# Designing a minibinder for a Streptomyces sensor histidine kinase

The target is a sensor histidine kinase from Streptomyces, possibly a single domain of it.

Target sequence: MSVGVSLPPDPLPPGVDLAAYRVVQEALTNTIKHARGAEASVAIGYTDDCLEIEVRDTGGAKDSPPVESNGRGHMGLRERLAVYKGELTAGPTNAGGYQVTARIPRSTV

Starting binder: MRLEMRIRLGEDGEVVVRATFRRDDGREFHSVSRFRYSDENLDEFVEEITDNMFRLFRRFARLQ

Here is the predicted structure of the unmutated complex.
Amino acid sequence: MSVGVSLPPDPLPPGVDLAAYRVVQEALTNTIKHARGAEASVAIGYTDDCLEIEVRDTGGAKDSPPVESNGRGHMGLRERLAVYKGELTAGPTNAGGYQVTARIPRSTV
Amino acid sequence: MRLEMRIRLGEDGEVVVRATFRRDDGREFHSVSRFRYSDENLDEFVEEITDNMFRLFRRFARLQ
């Protein structure tokens, strides 16, 4: 097939699809609210056995509030991902931006 | 395979989205979309971009 001897990747299972959608939606909303005037990127793709999602931005304007440090901003996403044994990592980058990464094993359903 | 969207957020509400899809055989597909948003339609704008991203991802996954 497209990678020689392997079948093409399956579409996302419905529950995983919804969880991935919510990660992108929530992370992107926060990025736009807090990084106006900056650049953002959203990536979705497969690695070995995982679906990987990354949302990051280059940092906000000089008037941006400090990055949240209480750890509560993504509790709902972590609970949603945990159903599929997924993991969410979120925090400031060394370049002054913010990054959210989700990894979901493809075989969890 | 990987889909990446780079989103430039203009100060005046203009948004440019550059999407790059990379197949496993090394081929890349590119598109550019332009949007306009305000604080009134931020949620709708995010939904539009998110929907578009997943629509593209599913489409390209099926083409392989």

Every structure and outcome here comes from a prediction model, so effects on binding are presumably sensible estimates, but none is measured.

## The binder's first strand and helix

Q: How does p.Ile7Asn/p.Tyr37Glu/p.Leu42Phe/p.Arg58Tyr compare with the starting binder, our initial parent?

A: It is inferior by the score. Asn7 keeps the backbone hydrogen bond to target Ala40 but loses isoleucine's packing there. Glu37 gives up target Ile32 for a salt bridge to Arg36, while Tyr58 reduces the salt bridge with target Asp17 to a hydrogen bond. Phe42's added contact with target Thr29 apparently cannot compensate.

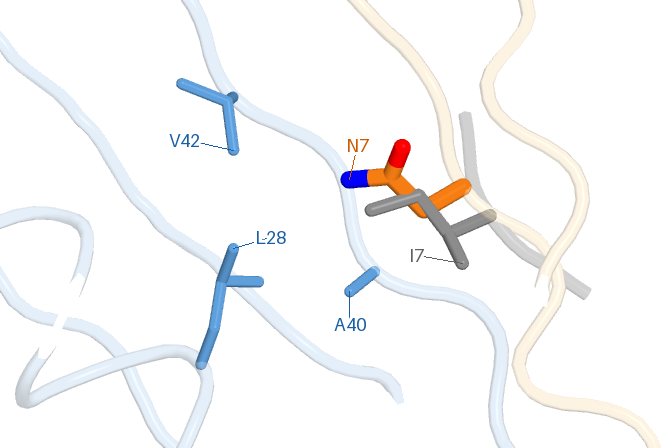
Substitution p.Ile7Asn beside target Leu28, Ala40 and Val42, with the old side chain gray, the new one orange and the target blue. Only one of the repeated predictions is pictured each time, with dashes for its possible hydrogen bonds; the text follows the consensus of the predictions, so the two can differ.

Q: What comes of p.Leu3Ile/p.Glu4Lys/p.Met5Ile/p.Arg8His, all in the first strand?

A: The score rates it inferior. Both isoleucines keep their backbone bonds, and His8 hydrogen-bonds to target Glu39. However, packing on target Ile44 and Ala43 fades at binder positions 3 and 4, and Met1 leaves target Tyr46, suggesting a loosened strand end.

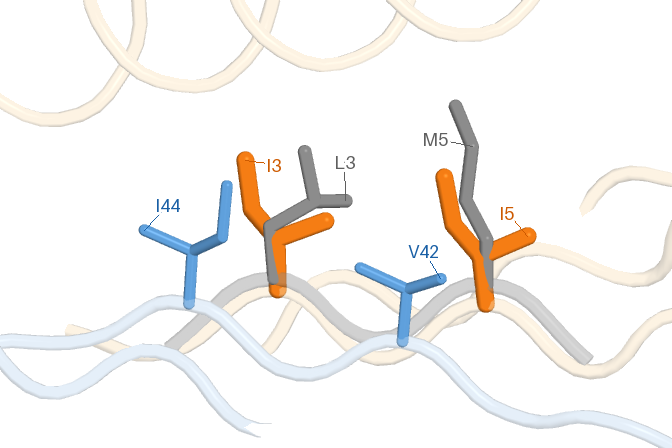
Substitutions p.Leu3Ile/p.Met5Ile with target Val42 and Ile44.

Q: And p.Met1Val/p.Leu3Met/p.Phe54Ala/p.Gln64Arg?

A: This is inferior to the parent. Binder Phe54 covers target Ala20, Tyr21, Val24 and Ile44, whereas alanine reaches only Tyr21, probably leaving a hydrophobic patch underfilled. Val1 also loses the backbone bond to target Tyr46.

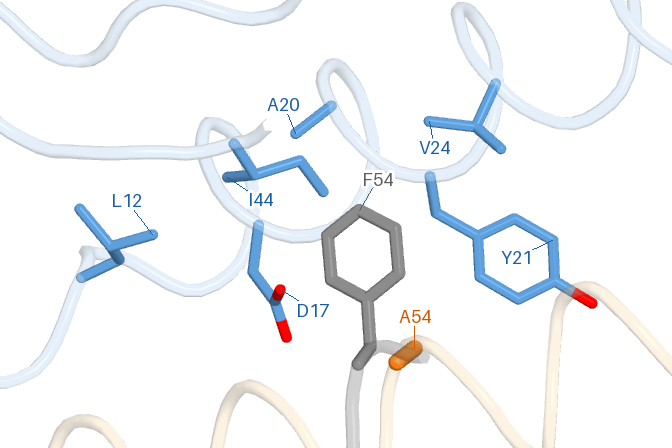
Substitution p.Phe54Ala with target Ala20, Tyr21, Val24 and Ile44.

Q: Where does p.Arg8Ala/p.Asp24Glu/p.Thr50Ile/p.Phe57Glu land?

A: It scores about level, and the parent stays. In the binder's helix, Ile50 adds target Gln25 to threonine's contacts with Tyr21 and Val24. Glu57 abandons phenylalanine's broad patch, including target Leu12, Ile44 and Tyr46. The contacts do not explain why that loss is tolerated.

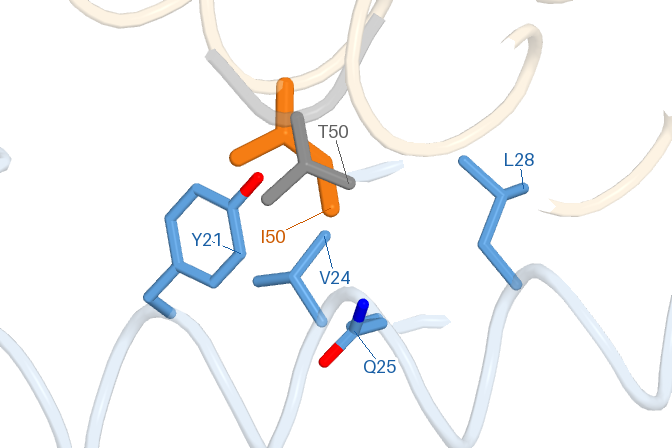
Substitution p.Thr50Ile with target Tyr21, Val24 and Gln25.

Q: What happens with p.Arg2Val/p.Glu4Leu/p.Ile7Trp/p.Phe54Ile?

A: The result is far inferior by the score. Trp7 reaches beyond target Ala40 to Leu28, Thr31 and Val42, but Ile54 loses all of phenylalanine's packing. The missing ring may be costly, or tryptophan may crowd the interface; this round cannot separate the two.

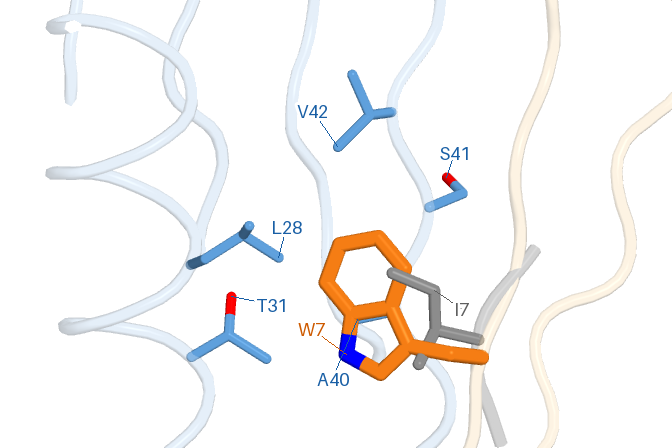
Substitution p.Ile7Trp with target Leu28, Thr31, Ala40 and Val42.

## Around target Tyr21 and the strand edge

Q: How does p.Arg6Tyr/p.Thr50Met/p.Asp51Phe/p.Gln64Phe fare?

A: By the score, it is inferior. Binder Asp51 hydrogen-bonds to target Tyr21, whereas Phe51 cannot and finds no lasting contact, a plausible cost. Tyr6 trades the salt bridge with target Glu39 for packing on Ser41, and Met50 adds target Gln25.

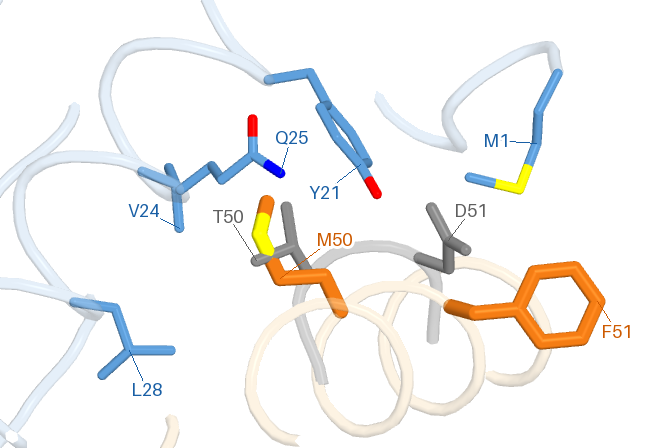
Substitutions p.Thr50Met/p.Asp51Phe with target Tyr21, Val24 and Gln25.

Q: What about p.Arg2Tyr/p.Met53Ile?

A: The pair ranks as inferior. Binder Met53 stretches across target Val42, Ala43 and Ile44, while isoleucine, shorter and branched near the backbone, meets only Val42. Reach may therefore matter here. Position 2 only grazes the target with either side chain.

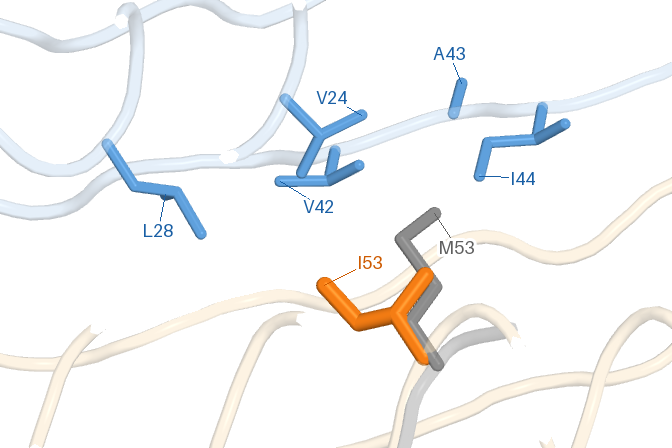
Substitution p.Met53Ile with target Val42, Ala43 and Ile44.

Q: Does p.Arg6Gln/p.Glu47Lys change the picture?

A: The score is essentially unchanged, so the parent remains. Gln6 loses arginine's salt bridge to target Glu39, which suggests that this charge pair is dispensable. Binder position 47 only brushes the target either way.

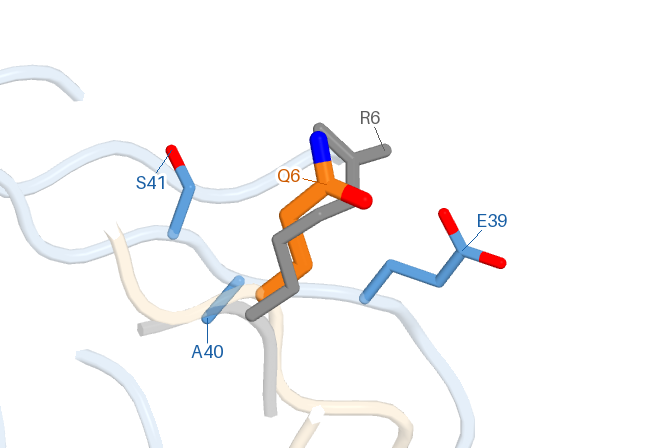
Substitution p.Arg6Gln with target Glu39, Ala40 and Ser41.

## The region around target Tyr46

Q: What follows from p.Glu4Asp/p.Glu47Gln/p.Phe57Asp/p.Gln64Arg?

A: An inferior design, by the score. Asp57 hydrogen-bonds to target Tyr46 but surrenders the rest of phenylalanine's patch, and the shorter Asp4 no longer rests on target Ala43. Since the earlier design with Glu57 holds level, the lost ring alone is an incomplete explanation.

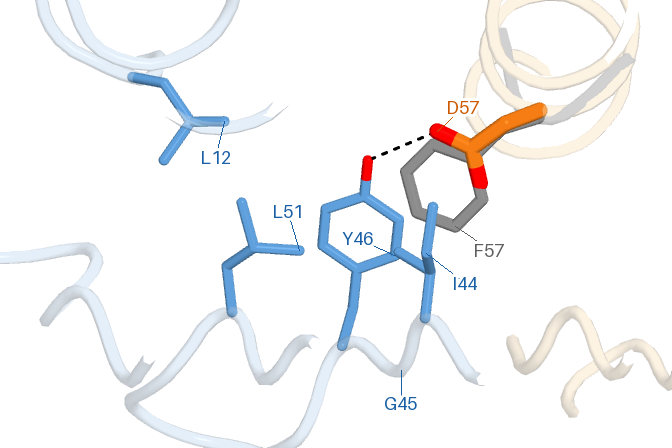
Substitution p.Phe57Asp with target Leu12, Ile44 and Tyr46.

Q: How does p.Met1Glu/p.Asp51Pro do?

A: It too scores as inferior. Glu1 loses both the packing and the backbone bond with target Tyr46. Pro51 still touches target Tyr21 but offers no hydrogen bond, and proline may also strain the binder's helix.

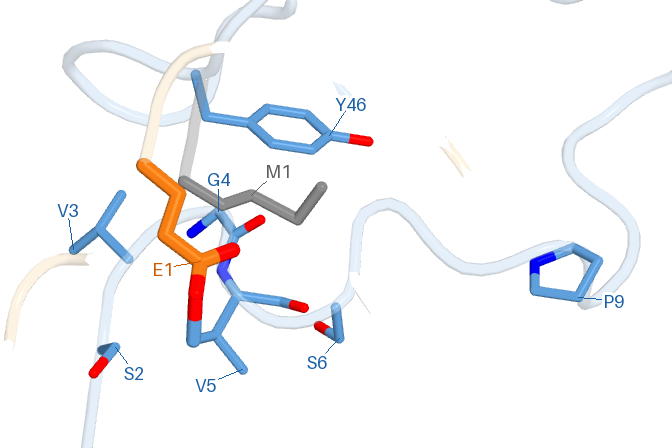
Substitution p.Met1Glu with target Ser6, Pro9 and Tyr46.

Q: How does p.Met1Pro/p.Arg23Ala do?

A: It is superior by the score and becomes the parent. Pro1 preserves both interactions with target Tyr46, unlike valine or glutamate, and its rigid ring may steady the strand's start. Binder position 23 has no lasting target contact before or after, though an indirect contribution remains possible.

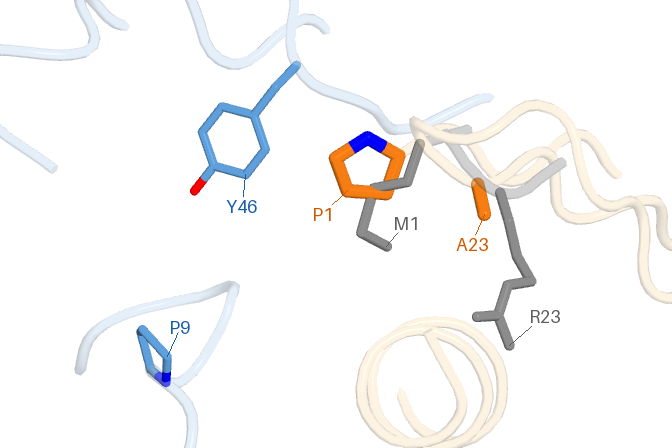
Substitutions p.Met1Pro/p.Arg23Ala, with target Pro9 and Tyr46 drawn.

Q: On this parent, what does p.Leu3Trp/p.Met5Val/p.Ile7Asn/p.Arg8Asn do?

A: It proves far inferior, and the binder shifts on the target. The strand pairing slips by two residues: Trp3 bonds to target Val42 instead of Ile44, and Val5 to Ala40 instead of Val42. Asn7 loses its pairing and packing, and Pro1 leaves target Tyr46. The slip probably accounts for the drop.

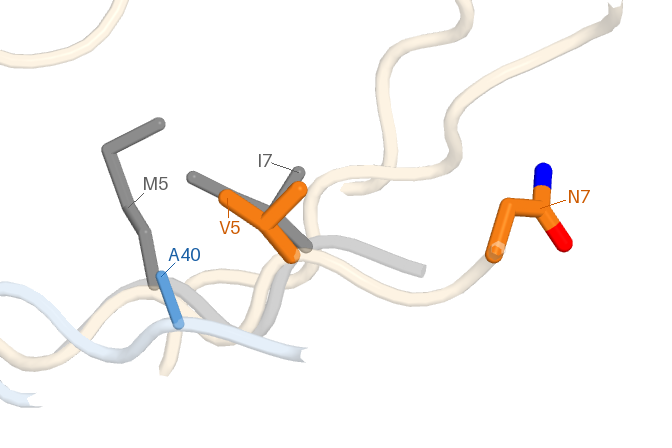
Substitutions p.Ile7Asn/p.Met5Val near target Ala40, with the old binder laid onto the new pose.

## The binder's helix and the patches beside it

Q: What is the effect of p.Met53Phe/p.Arg55Tyr?

A: The score is comparable, and the parent is kept. Phe53 covers the same target residues as methionine, Val24, Val42, Ala43 and Ile44, so a ring seems to fit without clear gain. Binder position 55 stays out of steady contact.

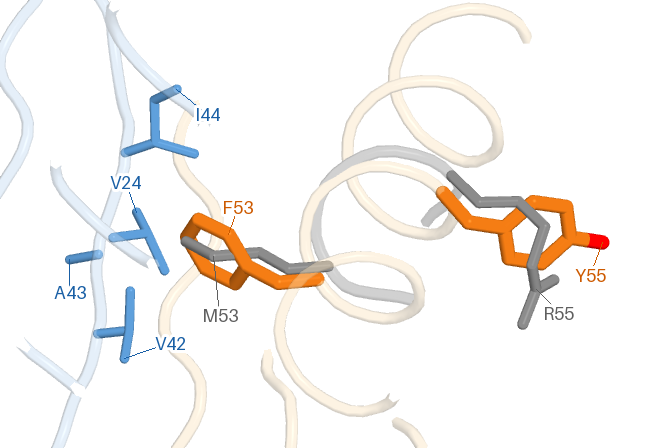
Substitutions p.Met53Phe/p.Arg55Tyr, with target Val24, Val42, Ala43 and Ile44 drawn.

Q: And p.Glu14Ser/p.Ser33Ala/p.Ile49Val/p.Ala61Arg?

A: This set is inferior by the score. The smaller Val49 largely loses target Leu28, and long, charged Arg61 fails to keep alanine's packing on target Pro11. Either loss could contribute. Binder positions 14 and 33 make no lasting target contact.

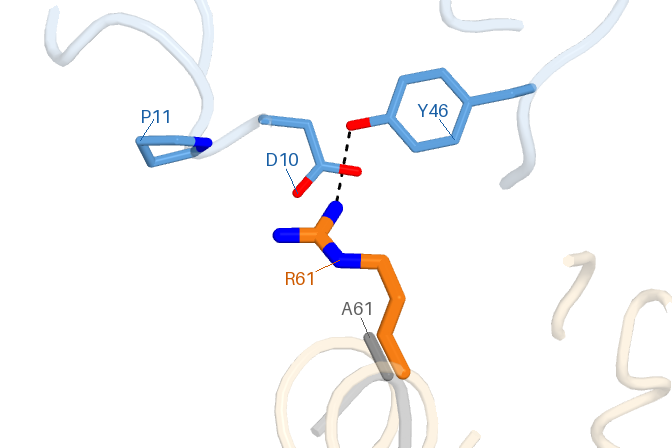
Substitution p.Ala61Arg with target Asp10, Pro11 and Tyr46.

Q: Where does p.Leu9Phe/p.Leu42Arg/p.Met53Phe/p.Phe57Trp stand?

A: The score rates it superior, making it the new parent. Leucine at binder position 9 packs only on target Ile32; Phe9 adds Thr31 and Ala35, plus backbone bonds to Gly37 and Ala38. Trp57 keeps target Pro11 and Ile44, exchanging Leu12 and Gly45 for Tyr46. Arg42 retains target Ile32 but loses Lys33. Given Phe53's earlier level result, the rings at 9 and 57 are plausible contributors, though neither is isolated.

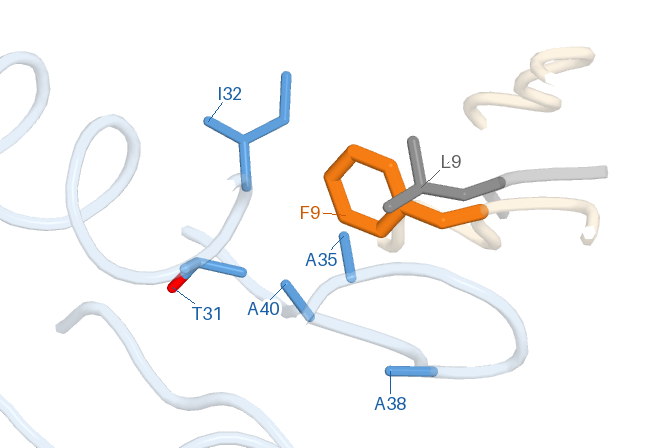
Substitution p.Leu9Phe with target Thr31, Ile32, Ala35 and Ala38.

Q: What does p.Thr20Ile/p.Arg42His bring?

A: It is about equal by the score and is not carried forward. His42 hydrogen-bonds to the backbone of target Thr29 and adds packing on Thr29 and Lys33. Meanwhile, binder Phe9 loses its bond to target Gly37, perhaps offsetting this. Ile20, like threonine, has no steady target contact.

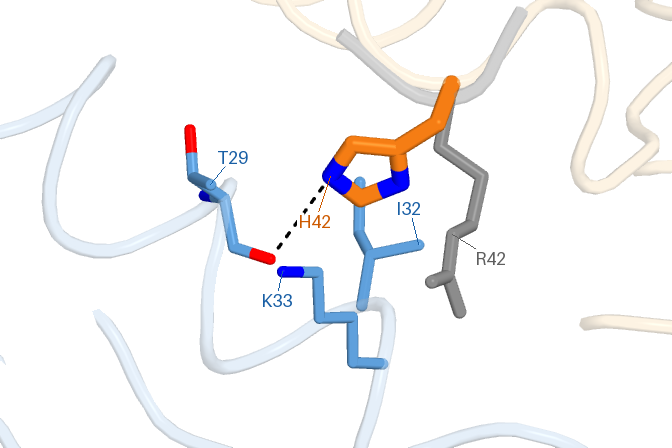
Substitution p.Arg42His with target Thr29, Ile32 and Lys33.

## What this target wants

The best design carries p.Met1Pro/p.Leu9Phe/p.Arg23Ala/p.Leu42Arg/p.Met53Phe/p.Phe57Trp. It is far superior to the start by the score, with a confidently predicted interface.

Final binder: PRLEMRIRFGEDGEVVVRATFRADDGREFHSVSRFRYSDENRDEFVEEITDNFFRLWRRFARLQ

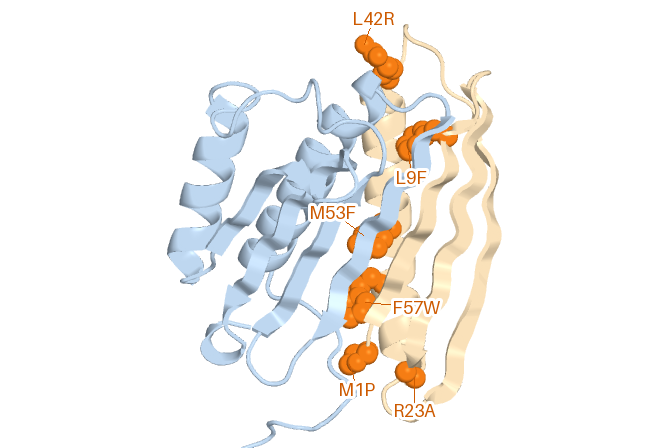
The final complex, with the target pale blue, the binder pale orange and side chains that differ from the start as orange spheres.

The predictions favor a binder strand whose positions 1, 3, 5, 7 and 9 pair in register with the target's edge from Tyr46 back to Gly37. The preferred design has proline at 1, medium-sized hydrophobic side chains at 3, 5 and 7, and phenylalanine at 9 against target Ile32.

Along the binder's helix, they favor Phe54 on target Ala20, Tyr21 and Val24, with Asp51 hydrogen-bonding to Tyr21 and Arg58 pairing with target Asp17. Methionine or phenylalanine suits binder position 53, tryptophan fits 57, and alanine fits 61. Positions 6 and 42 appear more forgiving.

The predictions argue against shrinking binder Phe54, removing Asp51's hydrogen bond, placing asparagine or tryptophan at 7, or disturbing the strand register. Because every round combines substitutions, these single-position preferences remain inferences.